User: The target is an aminopeptidase from Gammaproteobacteria.

Target sequence: MRKDKQKVIGEPMSDEQVAAFLNARPYADESVEQHILTRAYRGLRIEDFERFLVMFKAEGYDLNATDREGKTFLDTVRQHSRGEEYVAALEAAGAR

Starting binder: GSEYALELSEEGEEEIFEIFDEMIQEAKKNPKELEKIIKKKVKKLKKKGFTPEEIIDQKKQYFGSNYGKIQAAFDGDEKLFDAFEDLFWEFVAQ

Predicted complex (target, then binder):
């Protein structure tokens, strides 16, 4: 019954660990931005993802790069039923 | 019935992290069996009562706590890492 009411903050990733996601590269003909965003989305908690987005933009990557079907990463995340926090973070960073 | 909440206890967290450890080590040892390994381990988690939501949340927590171990296990094999991530996500969502 007693579930932890305090948010037990998992240890935040270091800046180096978060920045390492920027080094991911596709081996196929996927866009670099789409690949990096997918890896970060799947691997980072929302708080680390927000820090990641700052770094992603600072490196000059296009948050609105499209996949082969013309969809932005935000379009993809909006289809996920549990992606609402990530949608909000992407929008705040300038995704469309 | 299930009068207990489906909230993770400390023992439940240790159990699911142990299965994540096994999954990664087995994938490293037998990369040609990757799909079979992931399917089996995700099915095991679901049979133990973990929901897809719990598995995804715990996997993200596991990444934060064990990032260096995961990176070392795949040691620059981007193809294996991508395949692991794609298959994990696919089987959890089923």
């Amino acid at each position: 019954m007693r579930k932890d009411k305090q948010k037990v903050i998992g240890e935040p990733m270091s800046d180096e660990q978060v920045a390492a996601f920027l080094n991911a590269r596709p081996y196929a003909d996927e866009s670099v931005e789409q690949h990096i965003l997918t890896r970060a989305y799947r691997g980072l908690r929302i708080e680390d993802f927000e820090r990641f987005l700052v770094m992603f933009k600072a490196e000059g990557y296009d948050l609105n790069a499209t996949d082969r079907e013309g969809k932005t990463f935000l379009d993809t995340v909006r289809q996920h039923s549990r992606g609402e926090e990530y949608v909000a973070a992407l929008e705040a960073a300038g995704a469309r | 019935g299930s009068e207990y909440a489906l909230e993770l206890s400390e023992e439940g967290e240790e159990e699911i992290f142990e299965i994540f450890d096994e999954m990664i080590q087995e994938a490293k040892k037998n990369p040609k069996e990757l799909e079979k390994i992931i399917k089996k381990k995700v099915k095991k988690l679901k049979k133990k009562g973990f929901t897809p939501e719990e598995i995804i949340d715990q996997k993200k927590q596991y990444f934060g706590s064990n990032y260096g171990k995961i990176q070392a296990a795949f040691d620059g094999d981007e193809k294996l890492f991508d395949a692991f991530e794609d298959l994990f996500w696919e089987f959890v969502a089923q």

Model: All structures and binding outcomes discussed here are computed predictions, not measurements.

User: Would the binder's S65A variant be predicted to bind less well than the starting design?

Model: No, about as well. Position 65, in the binder's third helix, makes no lasting contact as either serine or alanine. The binder shifts and its Gln61 settles against target Arg45, without evident benefit. The starting design remains the reference, the best so far, on which each candidate is built.

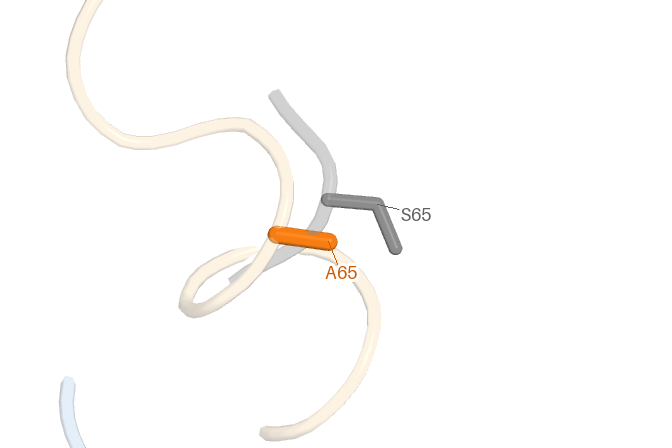
S65A, with the old side chain gray and the new one orange; target residues, blue when drawn, are too distant to appear. The close-ups each come from a single predicted structure, whose polar contacts are dashed; the text goes by what most predictions agree on, which may be fewer bonds.

User: Will E7L/E85R let the binder engage the target more strongly in the model?

Model: No, about as strongly, so neither change is kept. Binder loop position 7 stays off the target. In helix 4, Glu85 only grazes target Arg42, while Arg85, in a different binding pose, lies against target Arg42 and Gly43. It also brings positive charge near target Arg39, which may cancel any gain.

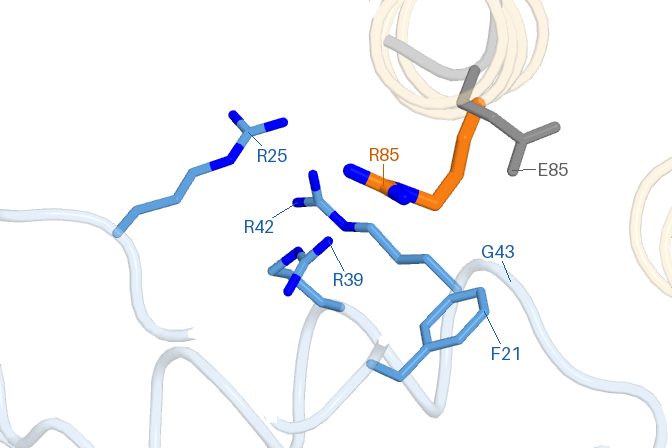
E85R near target Arg39, Arg42 and Gly43, with the old binder overlaid on the new pose.

User: Claim: E85D is a better predicted binder than the reference. Agree or disagree?

Model: Agree, it is predicted to bind far better and becomes the reference. Asp85 rests against target Arg39 and Arg42 and forms salt bridges with both, so the shorter acid apparently places its charge better. As the binder shifts, its Ser65 hydrogen-bonds to target Asp48 and its Ile70 meets target Phe21, while its Glu78 and Phe81 leave target Arg39.

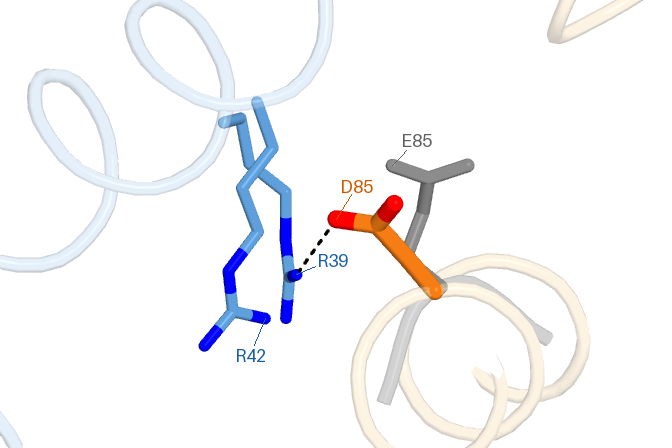
E85D beside target Arg39 and Arg42.

User: Compared with the reference, does K69E improve predicted binding?

Model: No, predicted binding declines. Neither side chain at this helix 3 position holds the target, so the effect seems indirect. With the charge reversed, the binder moves, parting its Ser65 from target Asp48 and its Ile70 from target Phe21.

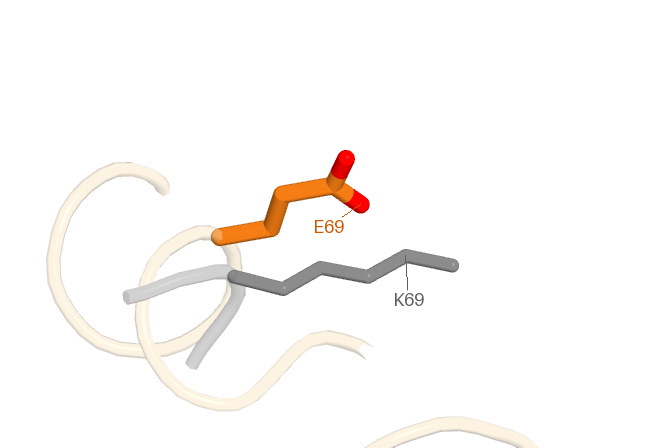
K69E, with no target residue near enough to draw.

User: Should I expect F63R to leave binding intact, or alter it?

Model: Expect it to worsen. Position 63, also in helix 3, has no stable target contact before or after, so direct contacts don't explain this. The binder moves, and its Ser65 and Ile70 again lose target Asp48 and Phe21.

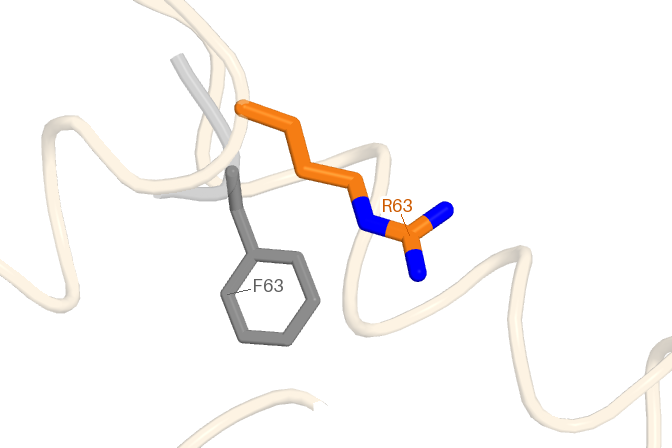
F63R, with no target residue in drawing range.

User: Would E53P/S65A/Y67E/K79R help or hurt the modelled interaction?

Model: Hurt, and badly, in the model. Binder Pro53 still touches target Arg82 but loses the salt bridge, and proline may strain helix 3. Binder Ala65 gives up target Leu44 and Asp48, while Glu67 forfeits tyrosine's packing against target Ala20, Phe21 and Ala24, a nonpolar patch ill-suited to an acid. In helix 4, Arg79 adds a hydrogen bond to target Tyr27, but binder Gln61 loses its bond to target Arg45. No single change can be blamed.

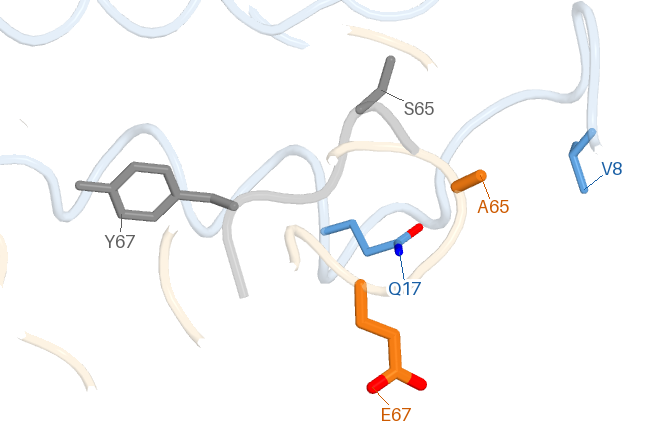
S65A and Y67E near target Val8 and Gln17.

User: Would S65E/I70H/E78Q/D86E be expected to bind less well than the reference?

Model: Yes, it is expected to bind far less well. Binder Glu65 loses target Leu44 and Asp48, perhaps repelled by the latter, and His70 loses isoleucine's contact with target Phe21. In helix 4, position 78 stays peripheral, while Glu86 pairs only with target Arg42, where aspartate also reaches Arg39. Any of these losses could contribute.

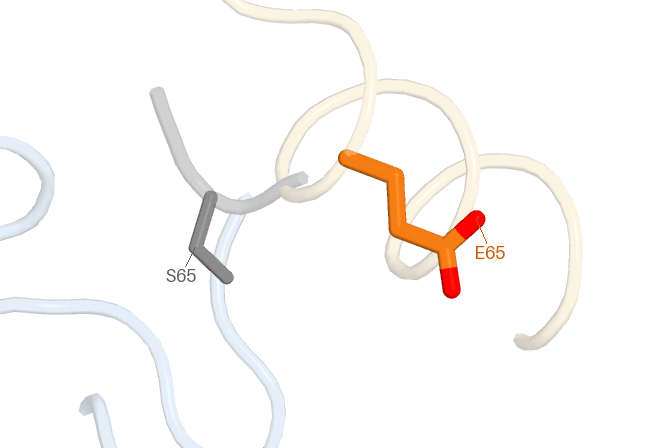
S65E, with no target residue close enough to show.

User: Will S65V/N66Y/D82H/D85E give stronger predicted engagement?

Model: No, the prediction is far weaker. This candidate cannot be placed reliably on the target, so its contacts are unknown. In the reference, binder Ser65 bonds to target Asp48, Asn66 touches target Gln17, and Asp82 and Asp85 both pair with target Arg39. Undoing the favorable E85D while removing a neighboring acid plausibly costs much.

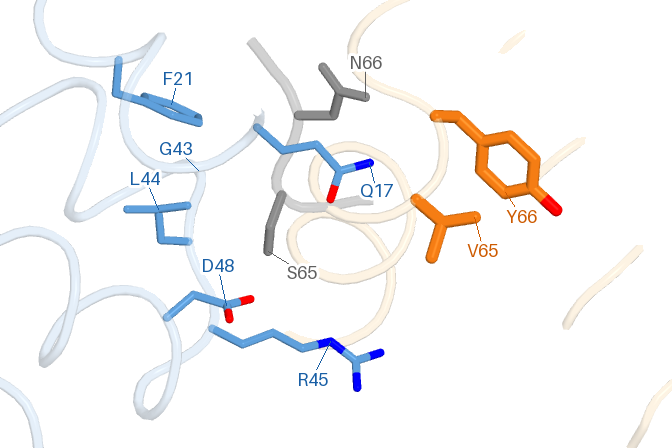
S65V and N66Y laid onto the earlier pose, near target Gln17, Leu44 and Asp48.

User: Claim: E53Y/Q61K/S65D/D82N beats the reference in predicted binding. Agree or disagree?

Model: Disagree; it is predicted to bind far worse. Binder Tyr53 touches target Arg82 without the salt bridge, and Asn82, though touching target Tyr27, trades a salt bridge with target Arg39 for a hydrogen bond. Binder Lys61 sets like charge beside target Arg45 in place of a hydrogen bond, and binder Asp65 and Ile70 lose contact. Together, the changes seem a poor match for this arginine-rich surface.

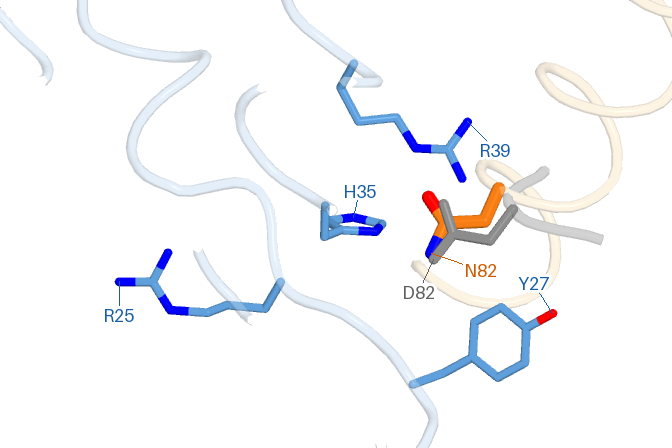
D82N among target Arg25, Tyr27, His35 and Arg39.

User: Does G68N/E78G have better computed binding than the reference?

Model: No, computed binding falls. Position 68 in helix 3 stays out of contact. The backbones of binder Gly78, previously a marginal position, and Gly64 gain hydrogen bonds to target Tyr27 and Gln17 respectively. Binder Ser65 and Ile70, however, lose target Asp48 and Phe21, and glycine may loosen helix 4.

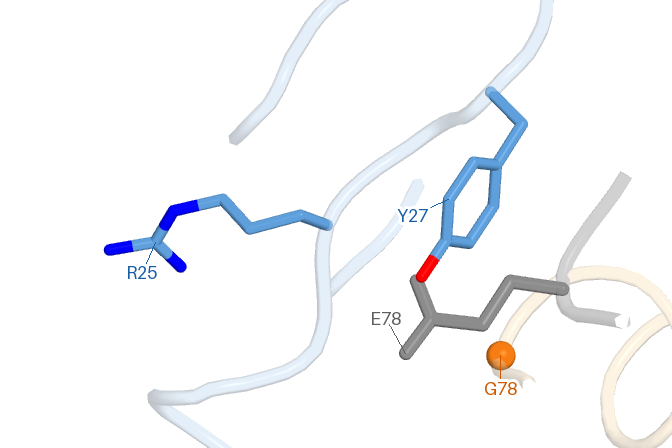
E78G beside target Arg25 and Tyr27.

User: Should I expect Q61A to preserve binding, or alter it?

Model: Expect weaker binding. Gln61, in helix 3, lies along target Arg45 and hydrogen-bonds to it; alanine does neither. Binder Ser65 also leaves target Asp48, and Tyr67 leaves target Phe21, suggesting that the glutamine helps seat the helix.

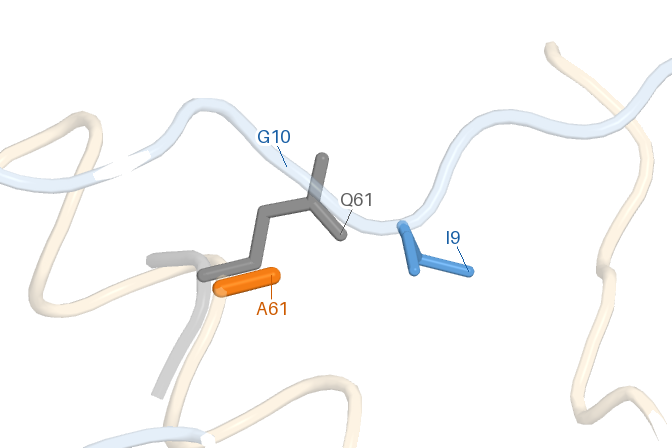
Q61A near target Ile9 and Gly10.

User: Would E53D/S65K/N66S/E78Y help or hurt the predicted interaction?

Model: It is predicted to hurt. The shorter binder Asp53 scarcely reaches target Arg82, losing the salt bridge. Binder Lys65 leaves target Leu44 and Asp48, Ser66 leaves target Gln17, and Ile70 slips off target Phe21. Binder Tyr78 merely brushes target Asn23, apparently offering little in return.

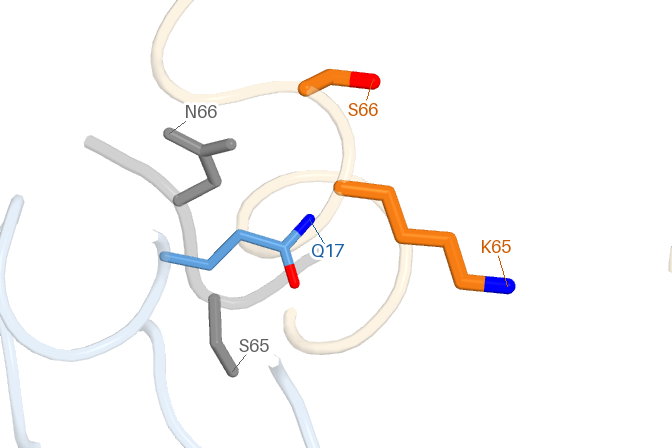
S65K and N66S near target Gln17.

User: Would E3S be predicted to bind less well than the reference?

Model: No, about as well. This loop position near the binder's N-terminus engages the target with neither side chain. The reference still carries only E85D.

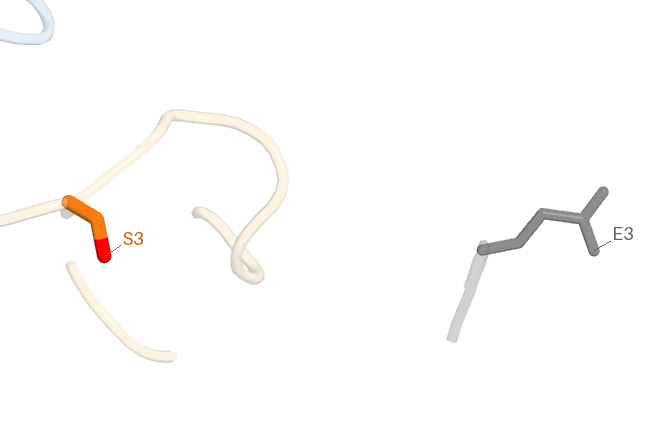
E3S, with no target residue near enough to appear.

User: Will A5E/E13R/K60R/G64S strengthen engagement in the model?

Model: Yes, modelled binding is stronger, and this candidate becomes the reference. In helix 3, Arg60 keeps lysine's packing against target Gly43, Leu44 and Arg45 and its hydrogen bond to target Tyr86. It also leans on that tyrosine and bonds to the backbone of target Tyr41. Binder Ser64, where glycine makes no contact, hydrogen-bonds to target Arg45 and the Glu11 backbone. Binder positions 5 (loop) and 13 (helix 1) show no consistent contact here.

Binder Tyr67 gains target Met13 and Gln17, while binder Glu53 loses its salt bridge and Ser65 leaves target Asp48, so those contacts seem dispensable. Positions 60 and 64 are plausible contributors, but neither is tested alone.

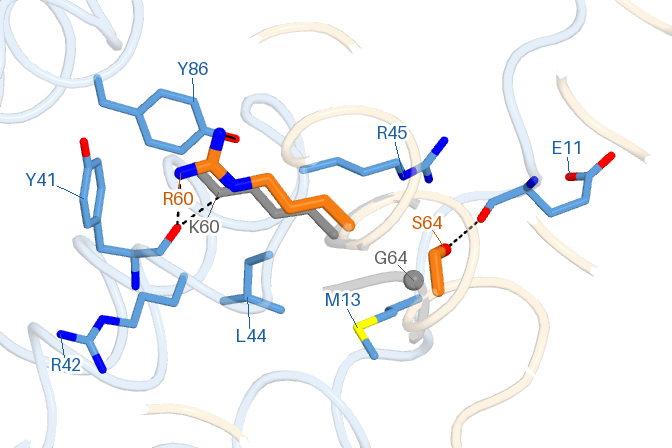
K60R and G64S with target Glu11, Tyr41, Arg45 and Tyr86.

User: Claim: E78R makes a better predicted binder than this reference. Agree or disagree?

Model: Disagree; it is predicted to bind worse. Binder Glu78 only skims the target, whereas Arg78 bonds to the backbone of target Ala20 and touches target Phe21 and Ala24. Binder Phe81 and Asp82 also gain contacts. But the shift breaks binder Ser64's hydrogen bond to target Arg45 and Asp85's packing against target Arg39, which may outweigh the gains.

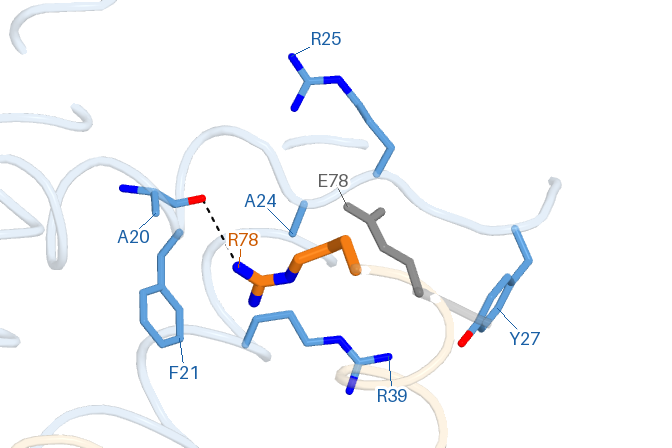
E78R near target Ala20, Phe21 and Ala24.

User: Against the reference, does G1S/Y67F improve predicted binding?

Model: Yes, predicted binding improves, and both changes join the reference. Binder position 1 remains off the target. Binder Phe67 nestles against target Met13, Gln17 and Phe21 just as tyrosine does; shedding the hydroxyl may suit this largely nonpolar patch, though that change is not isolated. Binder Phe63 now touches target Gly43, while Gln61 loses its hydrogen bond to target Arg45.

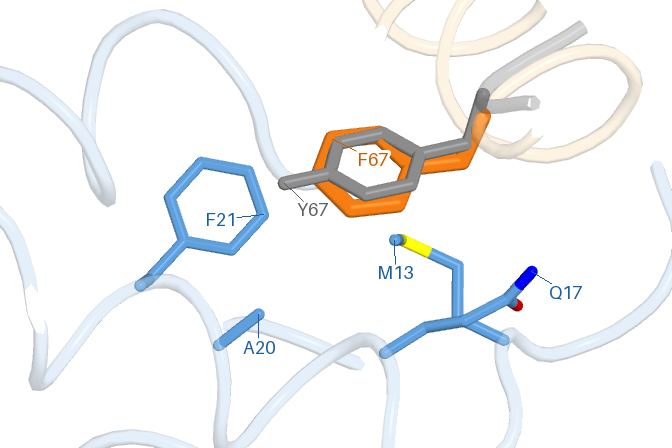
Y67F among target Met13, Gln17, Ala20 and Phe21.

User: Should I expect E5N/R13F/F63L/E78P to leave binding intact, or alter it?

Model: Expect it to weaken. In the current reference, binder Glu5 forms a salt bridge with target Lys7, which Asn5 loses. Binder Phe13 touches target Lys5 and Lys7 instead of Val8, and Leu63 retains target Gly43. Binder Pro78 stays marginal but may distort helix 4. Binder Gln61 regains its bond to target Arg45, evidently without compensating.

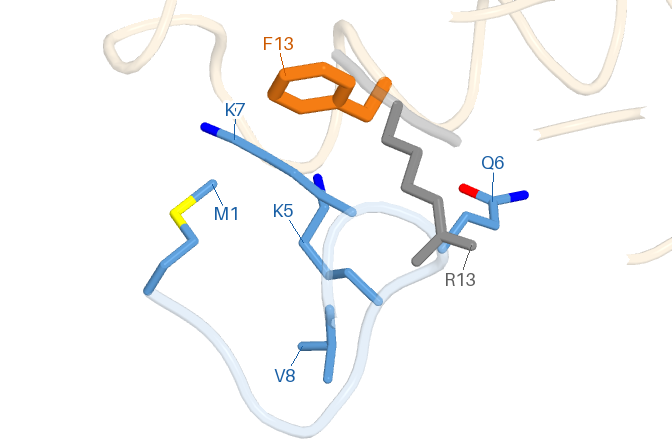
R13F near target Lys5, Lys7 and Val8.

User: Would Y4A/S64N help or hurt the computed interaction?

Model: Neither, really; computed binding is similar, so the reference stands. Binder loop residue Ala4 replaces tyrosine's packing against target Arg82 with a backbone hydrogen bond. Binder Asn64 keeps the bond to target Glu11's backbone and still touches target Arg45, but no longer hydrogen-bonds to it. Binder Gln61 does so instead, possibly balancing the loss.

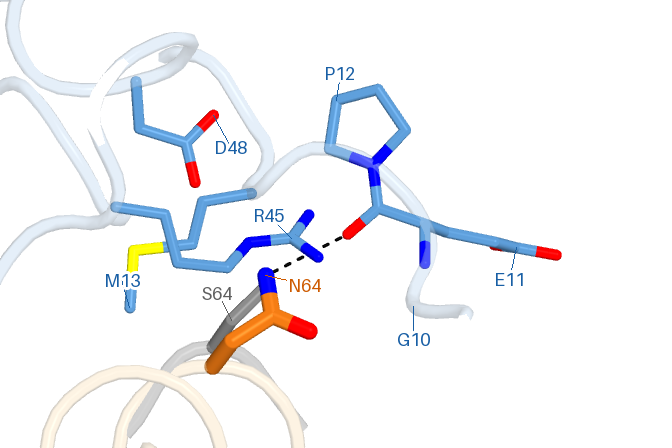
S64N near target Glu11 and Arg45.

User: Which design is best overall, and what does this target want?

Model: The best carries G1S/A5E/E13R/K60R/G64S/Y67F/E85D. It is predicted to bind far better than the start, with a confidently modelled interface.

Its sequence: SSEYELELSEEGREEIFEIFDEMIQEAKKNPKELEKIIKKKVKKLKKKGFTPEEIIDQKRQYFSSNFGKIQAAFDGDEKLFDAFDDLFWEFVAQ

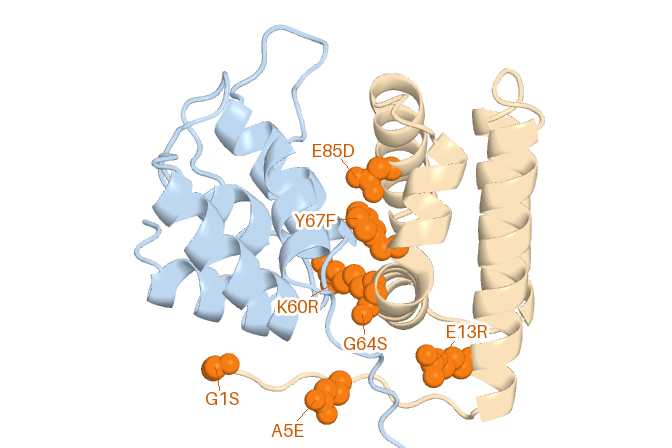
The final complex, with the target pale blue, the binder pale orange and side chains that differ from the start as orange spheres.

The predictions favor short acids on binder helix 4: Asp82, Asp85 and Asp86 facing target Arg39 and Arg42, with the clearest evidence for Asp85. Flanking them, binder Lys79 lies against target Tyr27, and Trp89 against target Tyr41 and Arg42.

On helix 3, they favor hydrogen-bonding side chains around target Arg45 and the nearby backbone: binder Arg60, Gln61 and a small polar residue at 64, serine or apparently asparagine. An aromatic ring at binder 67, probably best as phenylalanine, suits target Met13 and Phe21. At the edges, binder Glu5 and Glu53 meet target Lys7 and Arg82.

They disfavor alanine at binder 61, arginine at 63 or 78, and glutamate at 69, so even positions with little contact need care. Neutralizing or lengthening the helix 4 aspartates, or putting proline or glycine into the helices, also looks unfavorable, though that evidence comes mostly from combined changes.